# Fitting a nanobody to the helical face of an Hpt domain

A helical protein surface poses an awkward chemical problem. Most of its backbone hydrogen bonds are already satisfied, so a binder must work largely with side chains, covering the nonpolar ones without stranding the charged ones. The site on our target, an Hpt domain-containing protein from Eisenbergiella tayi, mixes aromatic and aliphatic residues with lysines and carboxylates. The binder is a 122-residue nanobody.

Target sequence: MKFLKMVLKDTSFKDLCDAMEEQDYEKAFRAVHTLKGVLLNLGLTVQGRYAAALTEALRGRQENEEIKPLFTQLVSSYGEMCSAIKELAETSETGGIQNG

Starting nanobody: QVQLQESGGGLVQPGGSLRLSCSASGSTSGIRSMGWYRQALGKQRELVANITNGRYIYYIDSVKGRFTISRDNAKNMVYLQMNSLKPEDTAVYFCNALMFLGPYSGLVDIYWGQGTQVTVSS

In silico complex, binder last:
């Protein structure tokens, strides 16, 4: 419940995506740095490691060869996390009515 | 609920060209970005190219100058023109779409197509 509530309200992933669209690497660094903290505090180690790697790639605030591959890995991992969260929420809402 | 359908894969000789197409259907108005990923046998799925509603385009370095992503908003289509193909481009290519779930700022949906095989054989 605490896990789900924090993820649902966090804007740092969206902010990262917006910043990458704008090619604003200062904003991207700030967003992914925040996202890293959120993910690690929630015990999401895989997603947190991708966010940490991207944080380091963005530390210089300019384009390099590591940024887009790391961003892609983070996006994919984050999306898998979101799919799992939605499946758990759907199961809780419908499956919680079953006689157990 | 978005369905994605890829087409255009096939067998081609090195140096050849292919054009992949992806059509999106269903509740497409919320799609933020569409892109192409690929997965070679035994490897993790990796980004190839991505295009956002804001028209920002991302490529991995290994395809820059060879691949071109484009989008036809009227048809809800995204394309990947692949030129100067190399054996290392051999993979299953997946179209994807990313959308934010409106009331939940931290949640996204990522939709994937079934994939289309691209084989570059010398």
């Amino acid at each position: 419940m605490k896990f789900l509530k924090m993820v649902l309200k966090d804007t740092s992933f969206k902010d990262l995506c917006d910043a990458m669209e704008e090619q604003d690497y200062e904003k991207a660094f700030r967003a992914v740095h925040t996202l890293k903290g959120v993910l690690l505090n929630l015990g999401l180690t895989v997603q947190g490691r991708y966010a940490a790697a991207l944080t380091e790639a963005l530390r210089g605030r300019q384009e390099n060869e590591e940024i887009k591959p790391l961003f892609t890995q983070l996006v994919s991992s984050y999306g898998e996390m979101c799919s799992a969260i939605k499946e758990l929420a759907e199961t809780s809402e419908t499956g919680g009515i079953q006689n157990g | 609920q978005v369905q994605l359908q890829e087409s255009g894969g096939g067998l081609v000789q090195p140096g050849g060209s292919l054009r992949l197409s992806c059509s999106a259907s269903g509740s497409t108005s919320g799609i933020r970005s569409m892109g192409w990923y690929r997965q070679a046998l035994g490897k993790q799925r990796e980004l190839v190219a991505n295009i956002t509603n804001g028209r920002y385009i991302y490529y991995i370095d290994s395809v820059k100058g060879r691949f071109t992503i484009s989008r036809d908003n009227a048809k809800n289509m995204v394309y990947l023109q692949m030129n100067s193909l190399k054996p290392e481009d051999t993979a299953v290519y997946f179209c994807n779409a990313l959308m934010f779930l409106g009331p939940y700022s931290g949640l996204v949906d990522i939709y994937w197509g079934q994939g289309t095989q691209v084989t570059v054989s010398s």

All structures and binding effects here come from prediction, so read them as plausible estimates rather than measurements.

Numbering is sequential along each chain and follows no antibody scheme. Target residues are always labelled as such, and all others belong to the binder. Each trial is made from, and compared with, the best design so far, called the parent sequence.

At the start, the binder's CDR3 loop lies across target Leu8, Phe13, Tyr78 and Cys82, with Asp109 pairing with target Lys86. CDR1 reaches target Asp18 and Glu21, while CDR2 and the framework meet target Glu21, Lys68 and Thr72.

## Trial 1: Y58S and I110F

Under Y58S and I110F, predicted binding is about the same. In CDR2, Tyr58 rests against target Lys68, whereas the small serine hydrogen-bonds to target Thr72. In CDR3, Ile110 covers target Val75 and Gly79, and phenylalanine covers target Ser76, Gly79 and Glu80. The replacements may each be neutral or may cancel. Neither is kept.

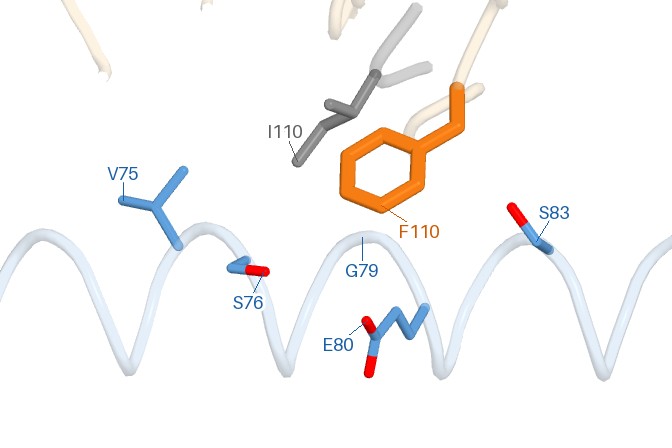
I110F near target Val75, Ser76, Gly79, Glu80 and Ser83, with the old side chain gray, the new one orange and target residues blue. In every panel, a dashed line is a polar contact in that particular model; the text follows the consensus of the predictions, so the two can differ.

## Trial 2: Y58D

Binding by the Y58D variant is predicted to trail that of the parent sequence, and it is dropped. Aspartate might seem a natural partner for target Lys68, but no reliable pose emerges. A short carboxylate may be costly to desolvate here, though there are no trustworthy contacts to test that idea.

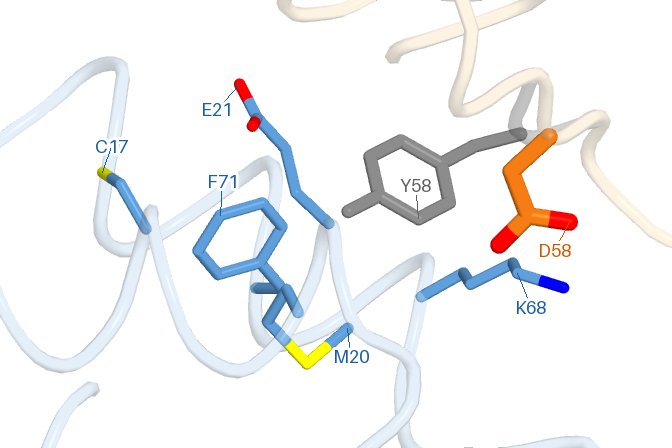
Y58D laid onto the earlier design's pose, with target Cys17, Met20, Glu21, Lys68 and Phe71.

## Trial 3: G106M

With G106M, the binder is expected to hold the target more loosely. Gly106 in CDR3 uses its backbone to hydrogen-bond with the backbones of target Leu8 and Asp10, and with target Tyr78. The methionine variant has no dependable pose. Such a close approach probably needs glycine's small size or conformational freedom, and Gly106 stays.

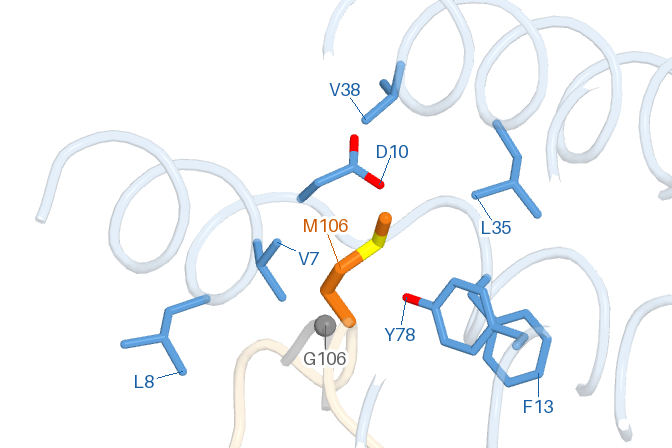
G106M among target Val7, Leu8, Asp10, Phe13, Leu35, Val38 and Tyr78.

## Trial 4: Y58I

Modeled next is Y58I, and it appears to leave binding essentially unaffected. Isoleucine exchanges the tyrosine's contact with target Lys68 for one with target Phe71, a reasonable nonpolar partner. Arg32 also gains a hydrogen bond to the backbone of target Cys17. The aromatic ring seems dispensable in this pose, but the replacement offers no advantage and is not kept.

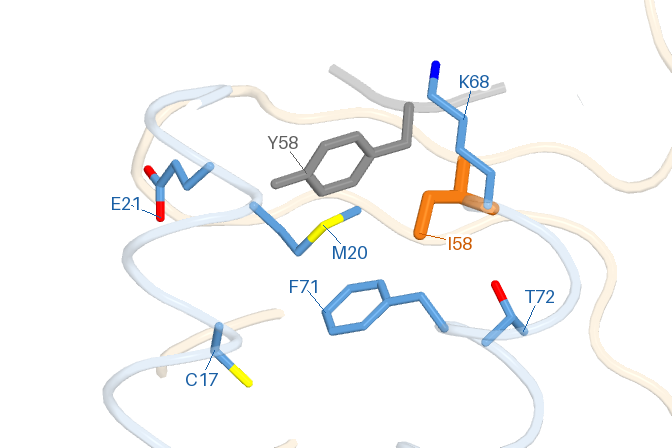
Y58I with target Cys17, Met20, Glu21, Lys68, Phe71 and Thr72.

## Trial 5: Y104N

If the binder takes on Y104N, its engagement with the target will likely be preserved. Tyr104 in CDR3 leans on target Leu8, while the smaller, polar asparagine only grazes target Leu8 and Thr11. The ring's contact presumably contributes little. The parent sequence stands.

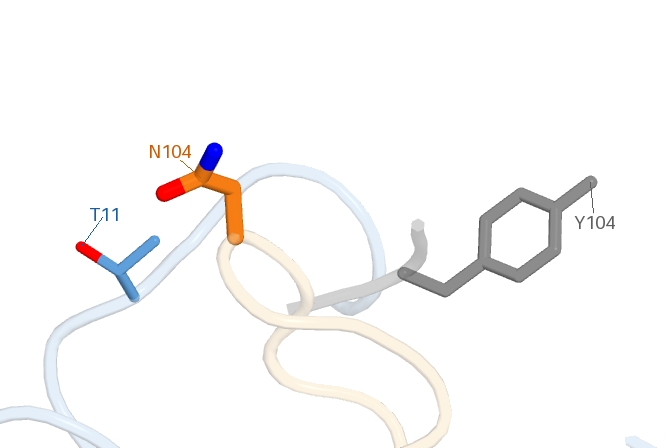
Y104N beside target Thr11, with the old binder laid onto the new pose.

## Trial 6: Y56T and F100Y

Judged against the parent sequence, Y56T with F100Y confers diminished predicted binding. Tyr56 in CDR2 lies against target Glu21, and Phe100 in CDR3 against target Phe13, Lys14 and Cys17. Threonine shortens the first side chain, and tyrosine adds a hydroxyl to the second. The variant cannot be placed with confidence, and either replacement could be responsible. Both are dropped.

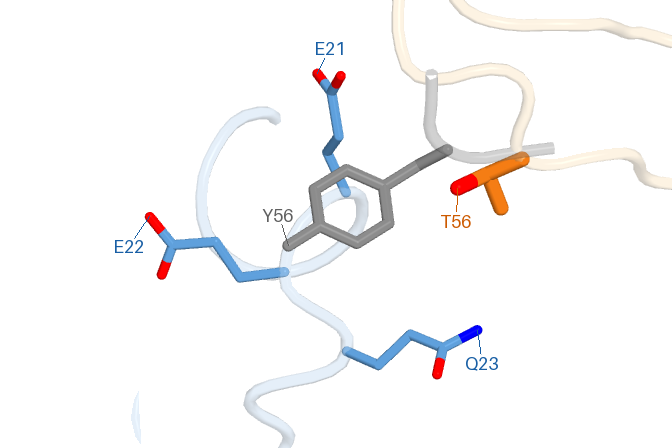
Y56T near target Glu21, Glu22 and Gln23.

## Trial 7: S105P

Under S105P, predicted binding is better. Ser105 in CDR3 hydrogen-bonds to the backbones of target Leu8 and Asp10. Proline gives these bonds up and rests against target Lys9 and Thr11. Its ring restricts the backbone, which may help shape the loop while adding nonpolar contact.

Leu101 loses touch with target Lys86, but it also does so in trials 1, 4 and 5, so that hardly explains the gain. S105P enters the parent sequence.

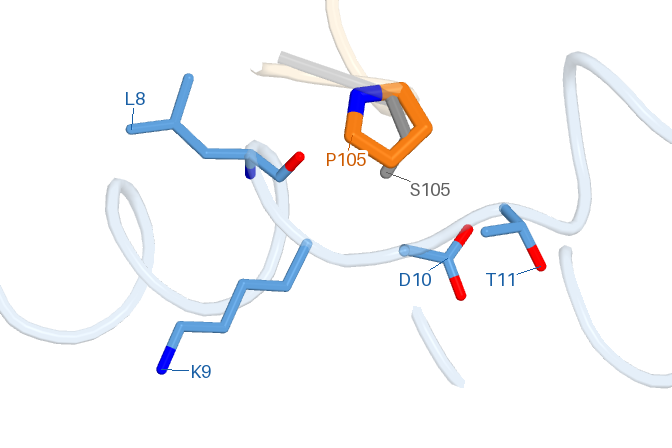
S105P alongside target Leu8, Lys9, Asp10 and Thr11.

## Trial 8: L107G

Binding by the L107G variant is computed to fall short of the parent sequence. Leu107 in CDR3 spans target Leu8, Cys82 and Ile85, a nonpolar patch well suited to leucine. Glycine scarcely reaches target Leu8, and Thr52 loses a hydrogen bond to target Glu21. Uncovering the patch and loosening the loop are both plausible costs. Leu107 stays.

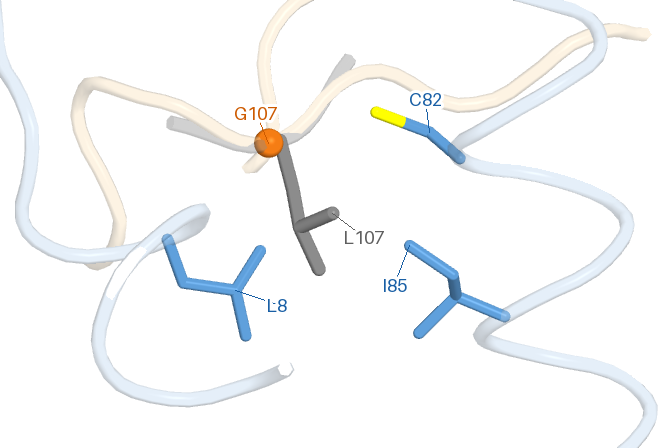
L107G with target Leu8, Cys82 and Ile85.

## Trial 9: Y58S and P105K

With Y58S and P105K, the binder is predicted to grip the target less tightly. Serine touches target Thr72 in place of the tyrosine's partners, target Lys68 and Phe71. Lysine keeps the proline's contact with target Thr11 but loses target Lys9. Since Y58S was tolerated in trial 1, suspicion falls on the flexible, positive lysine, although neither trial isolates a replacement. Both are set aside.

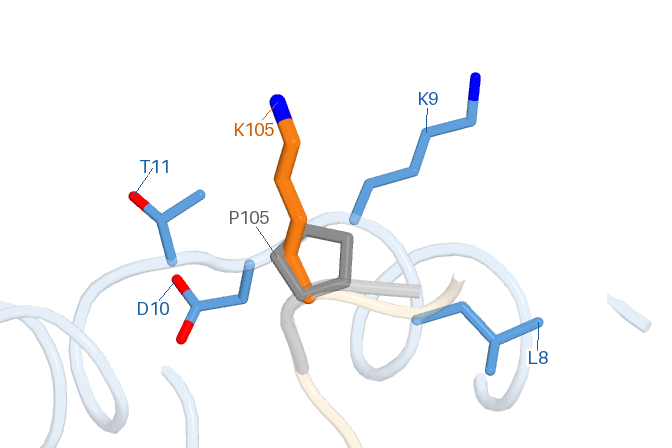
P105K alongside target Leu8, Lys9, Asp10 and Thr11.

## Trial 10: G54K and V108L

The model here carries G54K and V108L, and the pair appears to enhance binding greatly. Gly54 in CDR2 has no consistent partner, whereas lysine lies against target Glu21. The charges are complementary, though the contact is packing rather than a salt bridge. In CDR3, Val108 touches target Phe13 and Cys82, while the longer leucine reaches target Phe13, Tyr78 and Gly79, plausibly filling that space better.

The framework contacts change too. Tyr37 gains packing and a hydrogen bond with target Glu80, and Leu47 moves from target Thr72 to Ser76. The credit cannot be divided between the replacements, and both join the parent sequence.

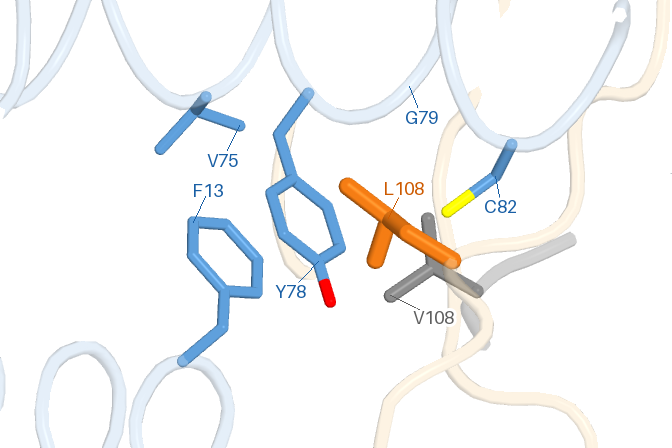
V108L among target Phe13, Val75, Tyr78, Gly79 and Cys82.

## Trial 11: R32L and L107G

If the binder takes on R32L and L107G, its engagement will likely be impaired. Arg32 in CDR1 forms salt bridges with target Asp18 and Glu21. Leucine cannot, and settles against target Phe13 and Lys14. Gly107 only brushes target Leu8 and Lys9, giving up the leucine's contact with target Cys82. The binder shifts, and Tyr37 leaves target Glu80. Both replacements could contribute, and neither is kept.

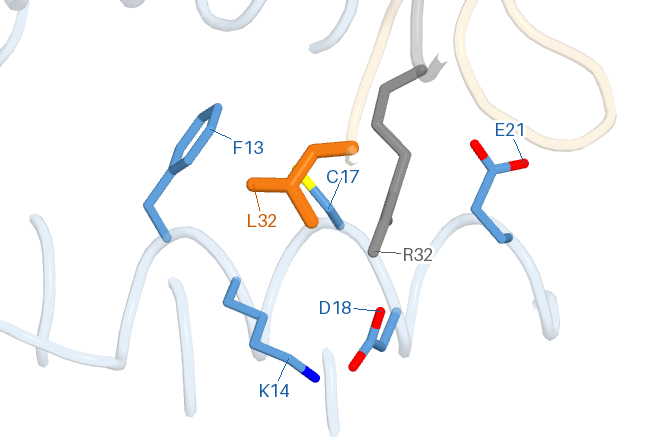
R32L with target Phe13, Lys14, Cys17, Asp18 and Glu21.

## Trial 12: T52G and L107R

Judged against the parent sequence, T52G with L107R lowers predicted binding. Thr52 in CDR2 now sits against target Phe71 and Thr72, and glycine abandons both. Arg107 still touches target Leu8 but loses target Cys82 and brings a positive charge near target Lys86. The salt bridge from Arg32 to target Glu21 also disappears. Lost packing and repulsion are both credible causes, and the pair is dropped.

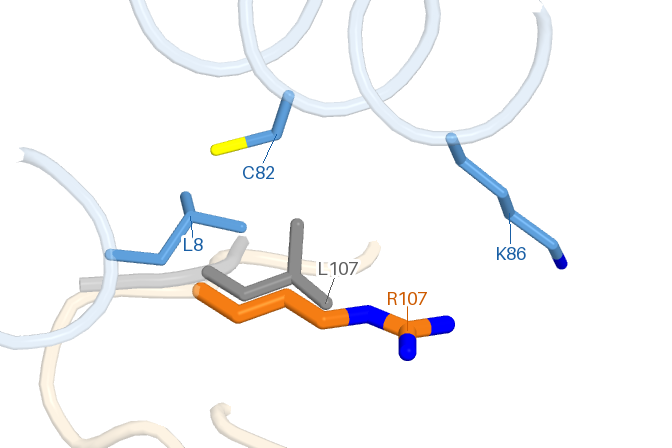
L107R with target Leu8, Cys82 and Lys86.

## Trial 13: R55G

Under R55G, predicted binding barely changes. Neither arginine nor glycine at this CDR2 position makes a lasting contact with the target, which probably explains why so drastic a replacement matters so little. The parent sequence stands.

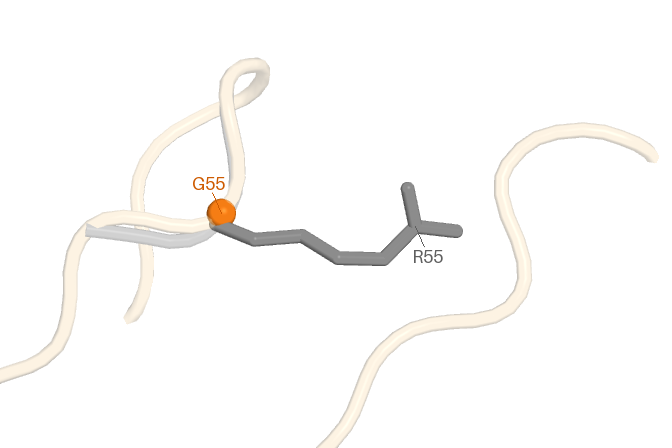
R55G, with no target residue close enough to be drawn.

## Trial 14: R32L

Binding by the R32L variant is predicted to trail that of the parent sequence. This isolates one replacement from trial 11. Leucine packs against target Phe13, Lys14 and Cys17 and removes a positive charge near target Lys14, but it forfeits the salt bridges to target Asp18 and Glu21.

The binder shifts, bringing Thr52, Asn53 and Lys54 into new hydrogen bonds with target Glu21 while Tyr37 loses its bond to target Glu80. The arginine's ion pairs seem to be worth more than these gains, perhaps because they position the whole binder. Arg32 stays.

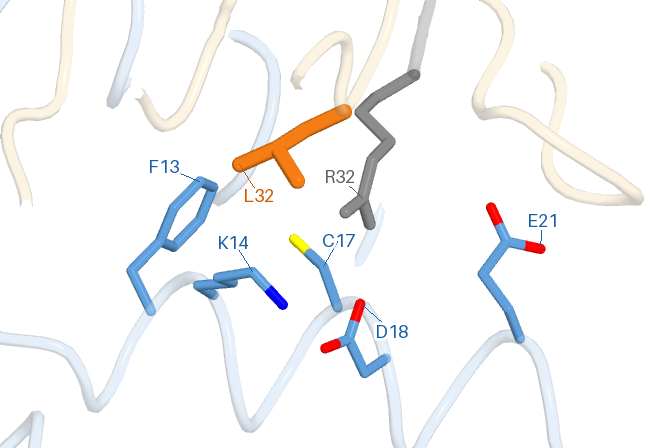
R32L near target Phe13, Lys14, Cys17, Asp18 and Glu21.

## Trial 15: R32L and I110T

With R32L and I110T, the binder is expected to attach more weakly. Leu32 again trades salt bridges for packing, and the pose again shifts. Ile110 covers target Gly79 and Ser83, whereas threonine touches target Cys82 and hydrogen-bonds through its backbone to target Lys86. R32L alone is enough to cause a decline, so we learn only that I110T does not rescue it. Neither is kept.

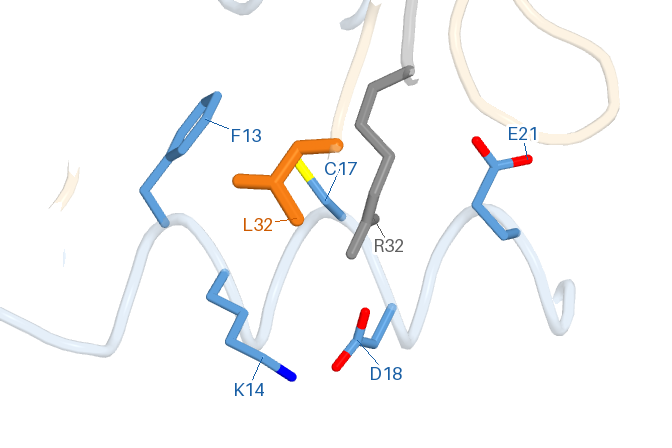
R32L beside target Phe13, Lys14, Cys17, Asp18 and Glu21.

## Trial 16: P105S and L108P

Here the model includes P105S and L108P, and binding appears little affected. Serine loses the proline's contact with target Thr11 and just skims target Lys14. Pro108 retains the leucine's contacts with target Phe13 and Tyr78, and meets target Cys82 instead of Gly79. Gly106 loses its backbone bond to target Asp10, while Leu98 gains target Phe13 and Trp112 hydrogen-bonds to target Ser83.

These changes may offset each other, and they suggest that the benefit of Pro105 depends on its surroundings. The parent sequence is retained.

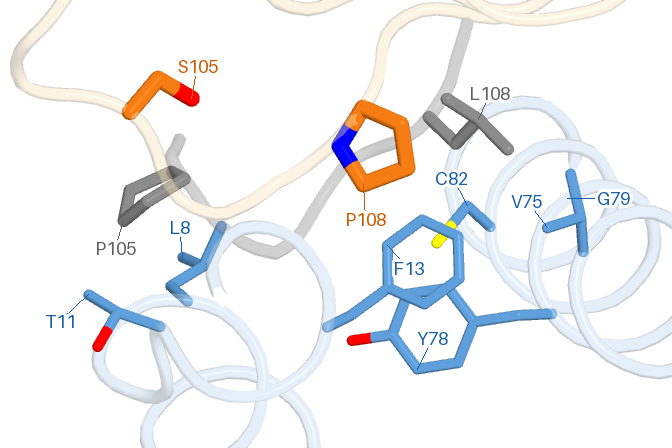
L108P and P105S with target Leu8, Thr11, Phe13, Val75, Tyr78, Gly79 and Cys82.

## Trial 17: N50S and F100S

If the binder takes on N50S and F100S, its engagement will likely be maintained. Asn50 in CDR2 hydrogen-bonds to target Ser76 and the backbone of target Thr72, and serine keeps only the former bond. Ser100 gives up the phenylalanine's packing against target Phe13, Lys14 and Cys17.

Arg32 now touches target Cys17 and Tyr56 bonds to target Thr72, which may compensate, but the contacts do not fully explain why losing the ring costs so little. Neither replacement is adopted.

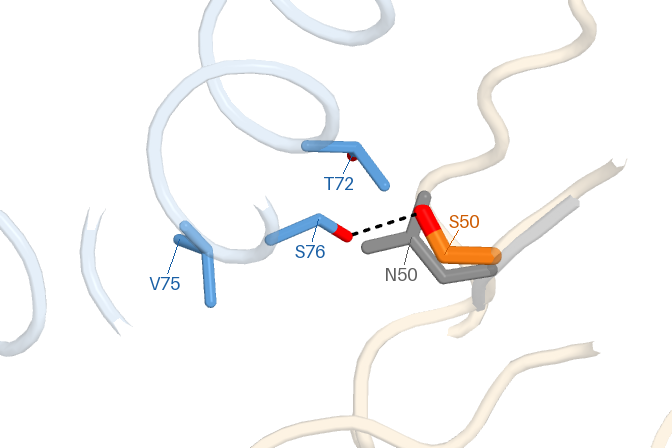
N50S near target Thr72, Val75 and Ser76.

## Trial 18: Y58P

Judged against the parent sequence, Y58P confers sharply diminished predicted binding. Tyr58 now packs against target Thr72 and Gln73 and hydrogen-bonds to the latter. Proline hardly reaches target Lys68, the binder shifts, and Tyr37 and Leu47 lose target Glu80 and Ser76. Serine and isoleucine were tolerated in an earlier pose, so proline may be distorting the backbone as well as removing contacts. Tyr58 stays.

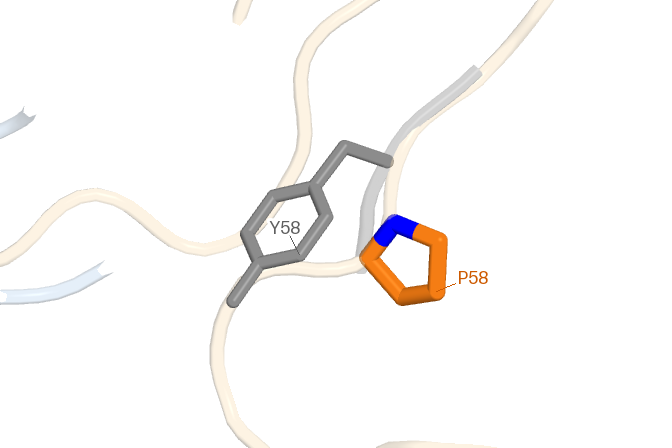
Y58P with the old binder laid onto the new pose and no target residue close enough to be drawn.

## Trial 19: I51L and Y56R

Under I51L and Y56R, predicted binding is much worse. Ile51 in CDR2 only grazes target Thr72, and leucine makes no regular contact. Tyr56 lies against target Met20, Lys68 and Phe71, and hydrogen-bonds to target Gln23 and the backbone of target Met20. Arginine still bonds to target Gln23 and reaches the backbone of target Glu21, but leaves the nonpolar patch.

The pose shifts, again breaking the framework contacts with target Ser76 and Glu80. Losing the ring is the more visible cause, though I51L could disturb CDR2 from within. Both are dropped.

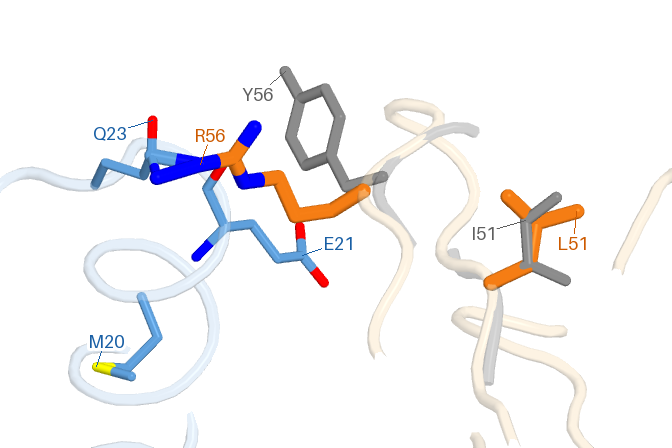
Y56R and I51L with target Met20, Glu21 and Gln23, the old binder laid onto the new pose.

## The final design

The best design is the one from trial 10, carrying G54K, S105P and V108L. Its modeled interface is confident, and its predicted binding is far better than that of the starting nanobody.

Final nanobody: QVQLQESGGGLVQPGGSLRLSCSASGSTSGIRSMGWYRQALGKQRELVANITNKRYIYYIDSVKGRFTISRDNAKNMVYLQMNSLKPEDTAVYFCNALMFLGPYPGLLDIYWGQGTQVTVSS

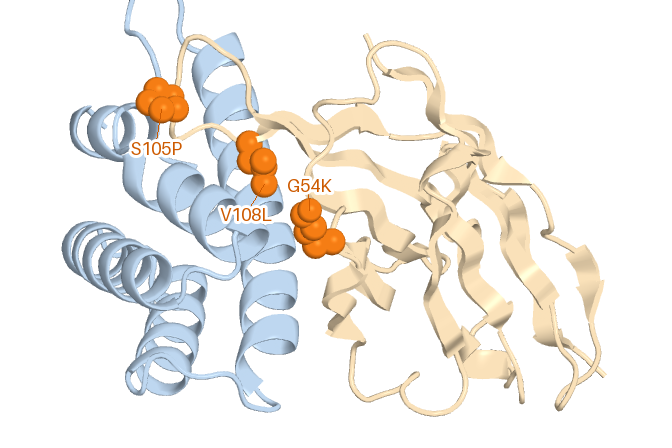
The whole final complex, with the target pale blue, the binder pale orange and side chains that differ from the start as orange spheres.

## What this target wants

In CDR3, the predictions favor glycine at 106 for a close backbone approach, leucine at 107 over target Leu8 and Cys82, and a nonpolar side chain at 108 against target Phe13 and Tyr78. Proline at 105 helps in at least one setting. Asp109 pairs with target Lys86, though it is never varied.

At the acidic patch formed by target Asp18 and Glu21, they favor arginine at binder position 32. Lys54 suits the same region, but its benefit is seen only together with Leu108. They also favor keeping Thr52 and Tyr56 against target Phe71, on the evidence of paired replacements, and keeping a pose that brings Tyr37 and Leu47 to target Glu80 and Ser76. Positions 50, 55, 100 and 104 look more forgiving.

The predictions argue against bulk at 106, stripping the side chain from 107, trading the charge at 32 for nonpolar packing, and aspartate or proline at 58. With less certainty, they also discourage positive charges at 56, 105 and 107.